Side-chain substitutions in a minibinder against a radical SAM-linked protein

The target was a radical SAM-linked protein from Fervidobacterium.

Target sequence: MVLLFKKKGLLRFLSAIETSNAIIRTLIRAGLKIQYSEGFHPKPKVSFLDTVATGVIDLALYVSVKLEKTVDNLDIESLKRNIKEVSVKGLELAEIFPVEINLNEIVSAYEYVLFSRKILALDQVIYKHSGKSFVPSEVMKHYEVALKKGLYMVKYTVDRQKIFNPYLIDGVFLAIRTKAFSKETELRDLLTKNGGKPS

Starting binder sequence: NRAATMEFLEVFTDAVEEVFLALMESTKESPNPDPRAGPYGKLLAVQAAFFAGQITLEEAKEQIEEVLEEFREDMANE

This is the structural model for those sequences.
């Protein structure tokens, strides 16, 4: 089963580990019967895509969960209600897809939107926490710049292998991950066609 | 104090979020580059007044709602 969450509000400041723990706790509190790994320290079979940097609003927080029951036997509307009822402020369930898919095998890229009060210098070399370097304009596919109510907005796509912390760009005060892609197809659209959920 | 600060931060964060998500979805560009004249600049002015002790929490919340109401009307006329 695949779930789409939005991480917003003050919750956007949780770390990647804190975010994954918050989601797992939410699913358990909602009464989901999750499969566990074998061994001395069984872990719930929940998988995540690449994380966003702390402070990024995440509108593309996809989660794969292996349930004890098959997806064909699920009361999806009841699961949605239970999850929404126990979710903390800032963690919003957007959609459930009753499909069995390895997200990490099919996702290839993400879309981001950045806001700044100034024109961003996208041609400068930036160093990641790892010490590796990049130039934003070289890794951003088909980026667009718009002026919106006194703010500069940059929309871009980035290959999964080339993702970076957008707050490393001087002047970015808000970043949003808006979409995930499998090749040229938005992941939500792919899951909707395969999951059969009406819009 | 701490409780009032947290409530303000929650209200402010929600307002900022509403503005940016709406701007992200809008197809219309604005030619005015002055960030102080836009909705985010107005929200920042409310934040500055609150943390400087110039307005109360309830006054700050009212002013934030006024900024949002103006913004929603402006976006509706696009």
């Amino acid at each position: 089963m695949v779930l789409l969450f939005k991480k917003k509000g003050l919750l956007r400041f949780l770390s990647a580990i804190e975010t994954s723990n918050a989601i797992i706790r939410t699913l358990i509190r909602a009464g989901l019967k999750i499969q566990y790994s074998e061994g001395f320290h069984p872990k719930p079979k929940v998988s995540f895509l690449d994380t966003v940097a702390t402070g990024v609003i995440d509108l593309a927080l996809y989660v794969s969960v292996k349930l004890e029951k098959t997806v064909d036997n699920l009361d999806i509307e009841s699961l949605k209600r239970n999850i929404k009822e126990v979710s903390v402020k800032g963690l919003e369930l957007a959609e459930i897809f009753p499909v069995e898919i390895n997200l990490n095998e099919i996702v290839s890229a993400y879309e981001y939107v950045l806001f700044s009060r100034k024109i961003l210098a996208l041609d400068q070399v930036i160093y990641k926490h790892s010490g590796k370097s990049f130039v934003p304009s070289e890794v951003m596919k088909h980026y667009e710049v718009a002026l919106k109510k006194g703010l500069y907005m940059v929309k871009y796509t980035v290959d999964r292998q080339k993702i970076f912390n957008p707050y490393l760009i001087d002047g970015v005060f808000l970043a949003i991950r808006t979409k995930a892609f499998s090749k040229e197809t938005e992941l939500r659209d792919l899951l909707t066609k395969n999951g059969g959920k009406p819009s | 104090n701490r409780a009032a600060t947290m409530e303000f931060l929650e209200v402010f964060t929600d307002a900022v979020e509403e503005v940016f998500l709406a701007l992200m979805e809008s197809t219309k560009e604005s030619p005015n580059p002055d960030p102080r004249a836009g909705p985010y600049g107005k929200l920042l002015a409310v934040q500055a007044a609150f943390f400087a002790g110039q307005i109360t929490l309830e006054e700050a919340k009212e002013q934030i709602e006024e900024v949002l109401e103006e913004f929603r009307e402006d976006m509706a006329n696009e």

All structures were predicted, and every effect came from comparing computed interfaces rather than from measurement.

The first mutant carried L21→F/R36→D. On the binder's first helix, L21 had only grazed target K8, L59 and I176, while loop residue R36 had no stable partner. Compared with the starting design, the mutant gained predicted affinity and became the incumbent, the design on which further substitutions were made. F21 packed against those residues and target I57, and D36 formed a salt bridge with target R117. Fuller packing, complementary charge or both may have helped.

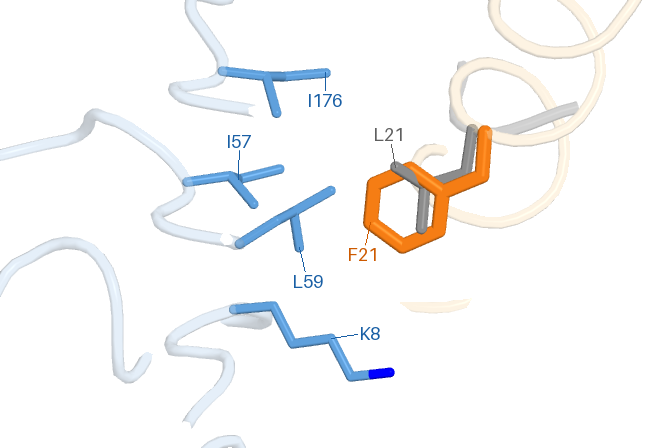
L21→F beside target K8, I57, L59 and I176, with the old side chain gray, the new one orange and target residues blue. Each close-up shows one of several predicted models, with close polar atoms joined by dashes; the text follows the consensus of the predictions, so the two can differ.

F21→W/L23→W enlarged both F21 and its helical neighbor L23, which had rested against target F115, K148 and K149 and made a backbone hydrogen bond to K148. With both tryptophans in place, the binder was expected to bind far worse. W23 added target L151, but W21 lost target K8 and I176, and binder M24 left target T178. One or both rings were probably too bulky.

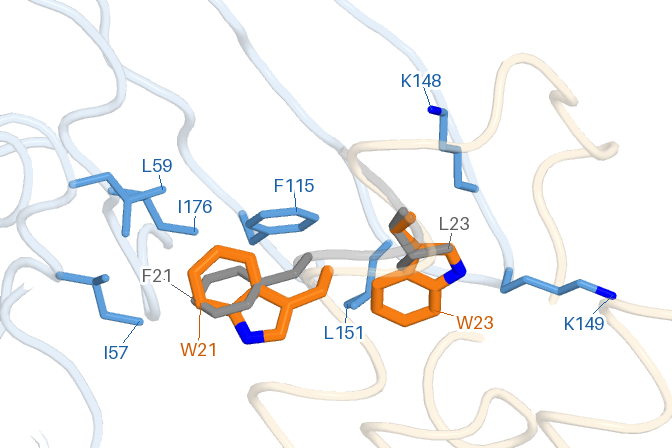
F21→W/L23→W among target I57, L59, F115, K148, K149, L151 and I176.

F21→R/L23→V replaced the same two packing residues of the incumbent. This mutant was predicted to be a much weaker binder. R21 kept only its packing with target L59 and lay near target K6 and K8, suggesting repulsion between positive charges. V23 lacked the hydrogen bond to target K148, and binder M24 lost target I176, so either substitution could have contributed.

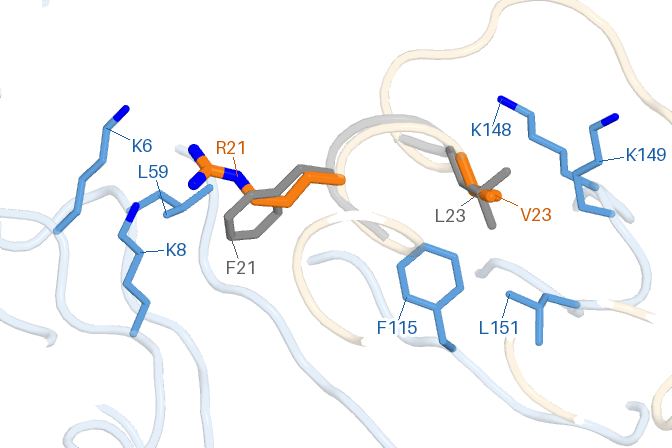
F21→R/L23→V among target K6, K8, L59, F115, K148, K149 and L151.

D36→Y/L44→Y altered the salt-bridge partner of target R117 and a second-helix leucine that had brushed the same arginine. Relative to the incumbent, computed affinity hardly changed, and neither substitution was kept. Y36 lay against R117, Y44 remained marginal, and the binder's contacts along target L147 to G150 were rearranged. The new packing may have offset the lost ion pair.

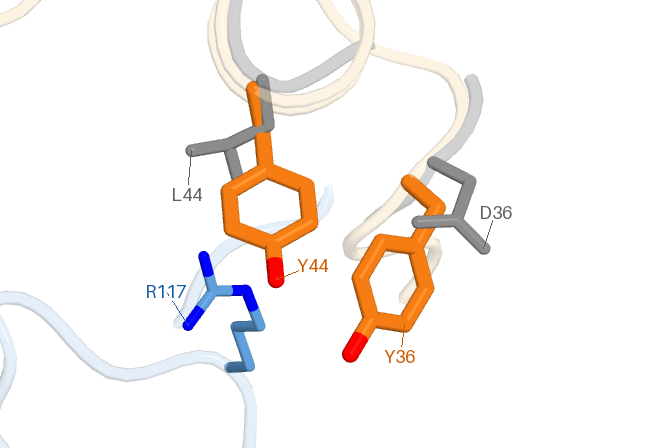
D36→Y/L44→Y beside target R117.

N32→D put a charge on a binder loop residue that had skimmed target L147 and G150. With it in place, the binder was expected to bind about equally well, and the incumbent stood. D32 made a main-chain hydrogen bond with the backbone of G150, while binder S30 stopped packing against target K148, changes that perhaps cancelled.

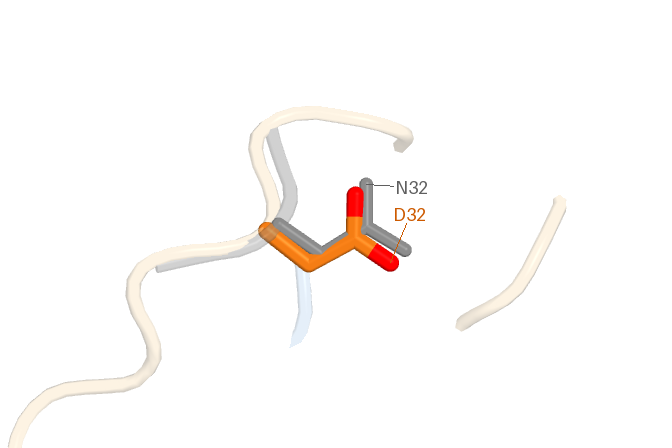
N32→D, with no target residue near enough to be drawn.

In E10→N/F20→E/D34→K, the first-helix residue F20 had nestled against target F115, L151, F173 and L174. Binder E10 had lightly touched target L10 and K89, and loop residue D34 had grazed target G150. The mutant was modelled as a far weaker binder than the incumbent. Its pose shifted, with E20 retaining only F115, N10 skimming L10 and K34 finding no lasting partner. A carboxylate in a hydrophobic patch was the likeliest cause, though it was not tested alone.

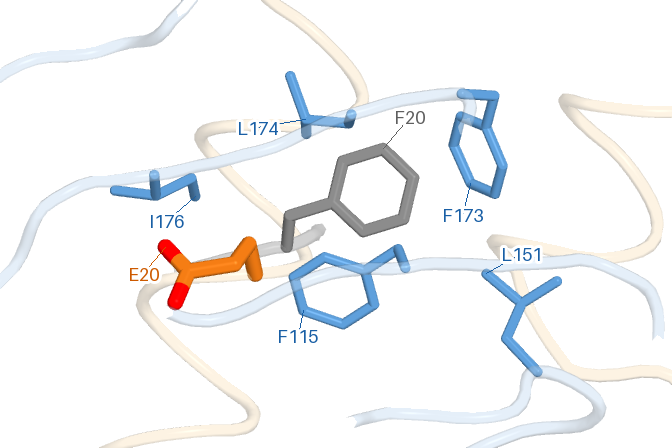
F20→E among target F115, L151, F173, L174 and I176.

L9→I changed the branching of a first-helix side chain that had leaned on target L10. Predicted affinity was essentially that of the incumbent, and leucine was retained. I9 made the same contact, suggesting that either aliphatic shape sufficed here.

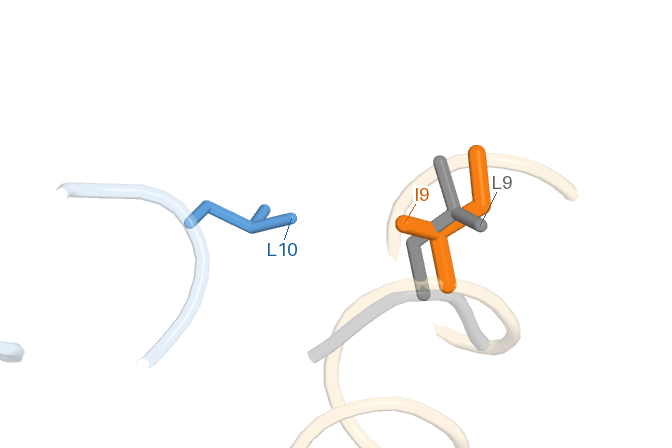
Binder L9→I beside target L10.

L23→K exchanged the leucine lying against target F115, K148 and K149 for a positively charged residue. With this single substitution, the binder was expected to bind far worse, and it could no longer be placed reliably on the target. There were thus no contacts to interpret, but lysine would plausibly sacrifice nonpolar packing while bringing its charge toward the target's lysines.

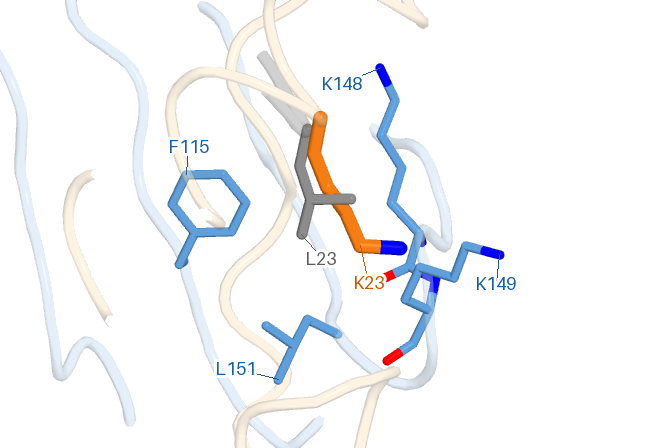
L23→K laid onto the earlier design's pose, with target F115, K148, K149 and L151.

F20→I/L23→P/D34→N changed the ring in the hydrophobic patch around target F173, the leucine beside target F115 and K148, and the aspartate near target G150. This mutant was predicted to be a stronger binder and became the incumbent. I20 held target F115, F173 and L174 but not L151. P23 kept the hydrogen bond to K148 but packed only against target K149, and N34 formed a backbone-to-backbone hydrogen bond with G150. Elsewhere, binder M24 reached target M153, while binder F21 lost target K8 and L59. A better fit at position 20 or firmer loop pairing may have outweighed the losses.

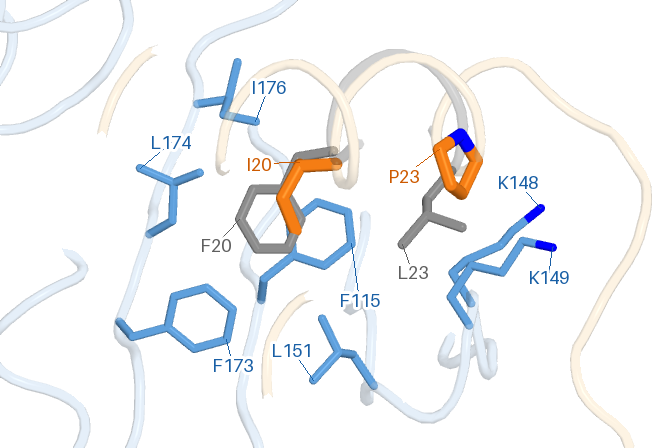
F20→I/L23→P among target F115, K148, K149, L151, F173, L174 and I176.

P23→L returned leucine to the position where proline had packed against target K149 alone. Compared with the incumbent, the mutant gained computed affinity and took its place. L23 again met target F115 and K148, and binder F21 recovered target K8 and L59 while releasing I176. Leucine's longer reach and greater helix propensity probably both helped. The result also implied that the preceding gain had come from I20, N34 or both, in spite of the proline.

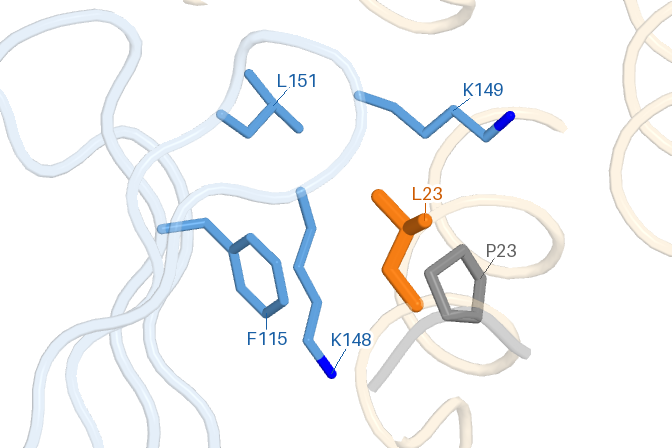
P23→L beside target F115, K148, K149 and L151.

D74→V removed a third-helix acid that had been in glancing contact with target K149. With valine in place, the binder was expected to bind much as before, and the substitution was not carried forward. V74 also only skirted K149, so the position seemed too peripheral for this exchange to matter.

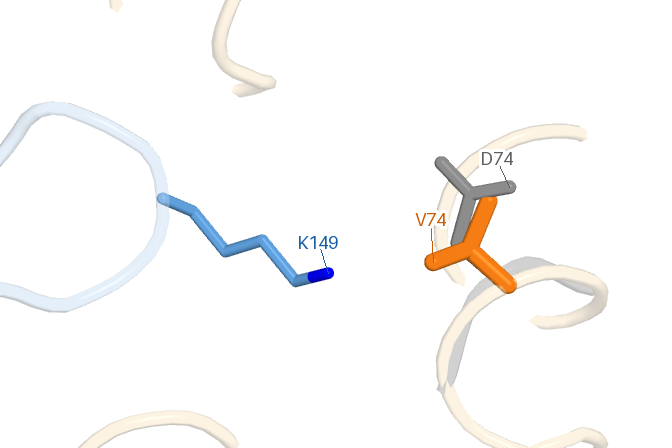
D74→V beside target K149.

L9→I/I20→R/D74→E altered the binder's contact with target L10, its packing against target F115, F173 and L174, and its slight contact with target K149, respectively. The mutant was predicted to be a far weaker binder, and no dependable pose emerged. Since L9→I alone had been neutral and position 74 had tolerated valine, the charged R20 in the hydrophobic patch was the main suspect.

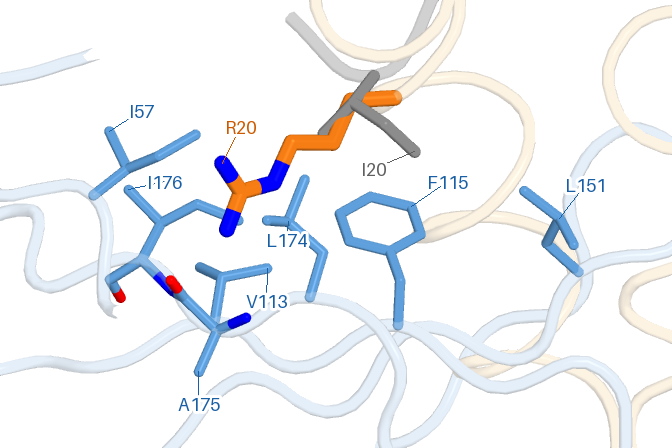
I20→R laid onto the earlier design's pose, with target I57, V113, F115, L151, L174, A175 and I176.

E10→D shortened a first-helix acid that, in the incumbent, lay against target L10. Modelled affinity showed no real change, and glutamate stayed. D10 kept that contact and added packing and a salt bridge with target K89. The contacts did not explain the lack of benefit, although exposed ion pairs often contribute little.

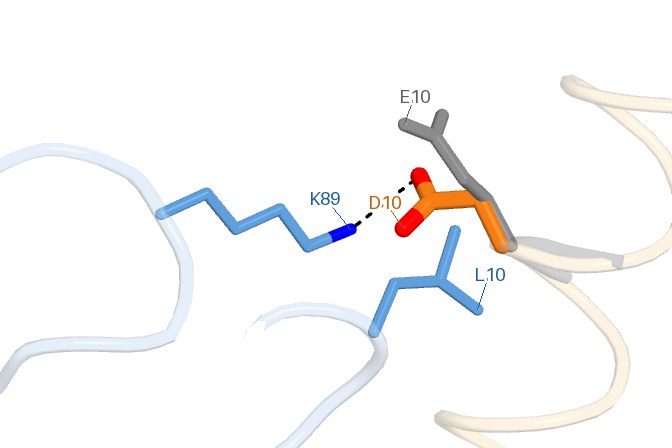
Binder E10→D beside target L10 and K89.

E17→L/D36→E replaced two binder acids. On the first helix, E17 had packed against target K8 and I57 and hydrogen-bonded to the backbone of target G9, while D36 had paired with target R117. With these substitutions, the binder was expected to bind worse than the incumbent. L17 touched only I57. E36 preserved the salt bridge, but binder P35 lost its backbone hydrogen bond to R117. Leucine's inability to bond to G9 was a likely cause, though the loop change may have contributed.

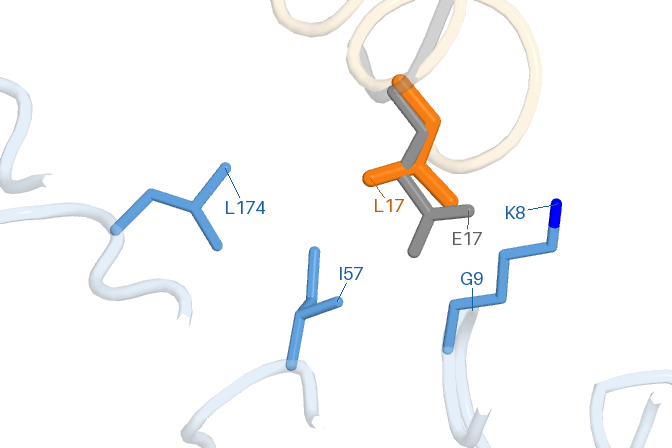
E17→L among target K8, G9, I57 and L174.

E17→Q/K28→E/N32→D changed the same partner of target G9, along with loop residues that had brushed target K148, L147 and G150. The mutant was predicted to be comparable to the incumbent and did not replace it. Q17 preserved both the packing and the hydrogen bond, while E28 and D32 stayed at the margin. Position 17 therefore appeared to depend more on hydrogen bonding than on charge.

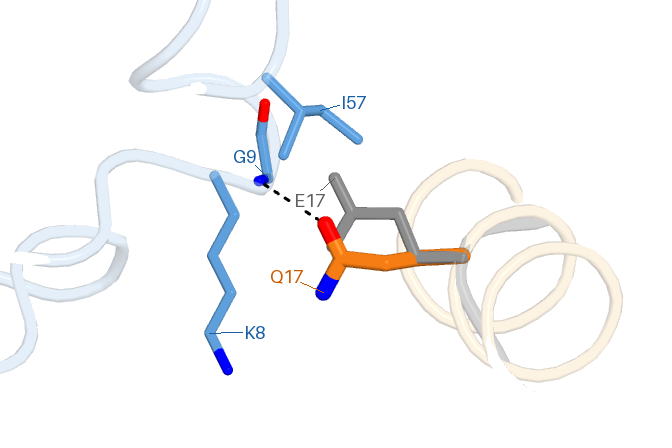
E17→Q beside target K8, G9 and I57.

The best design overall carried F20→I/L21→F/D34→N/R36→D. Its interface was modelled with confidence, and it was predicted to bind far better than the starting design.

Final binder sequence: NRAATMEFLEVFTDAVEEVIFALMESTKESPNPNPDAGPYGKLLAVQAAFFAGQITLEEAKEQIEEVLEEFREDMANE

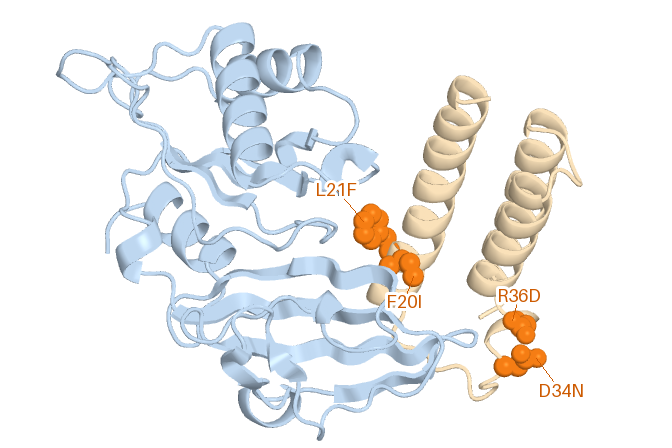
The final complex, with the target pale blue, the binder pale orange and side chains that differ from the start shown as orange spheres.

Against this target, the predictions favored a nonpolar face on the binder's first helix: I20 against target F115, F173 and L174, F21 against target K8, I57 and L59, L23 against target F115, K148 and K149, and the unvaried M24 against target V113, F115 and I176. Around that core, they favored glutamate or glutamine at binder position 17 to bond with the backbone of target G9, and a partner for target R117 at position 36, where aspartate was kept and tyrosine appeared tolerated. Binder N34 accompanied a gain but was never tested alone, and the single substitutions at positions 9, 10, 32 and 74 made little difference. The designs they disfavored had a charge at binder position 20, 21 or 23, tryptophans at both 21 and 23, proline in place of L23, or leucine at 17 together with glutamate at 36.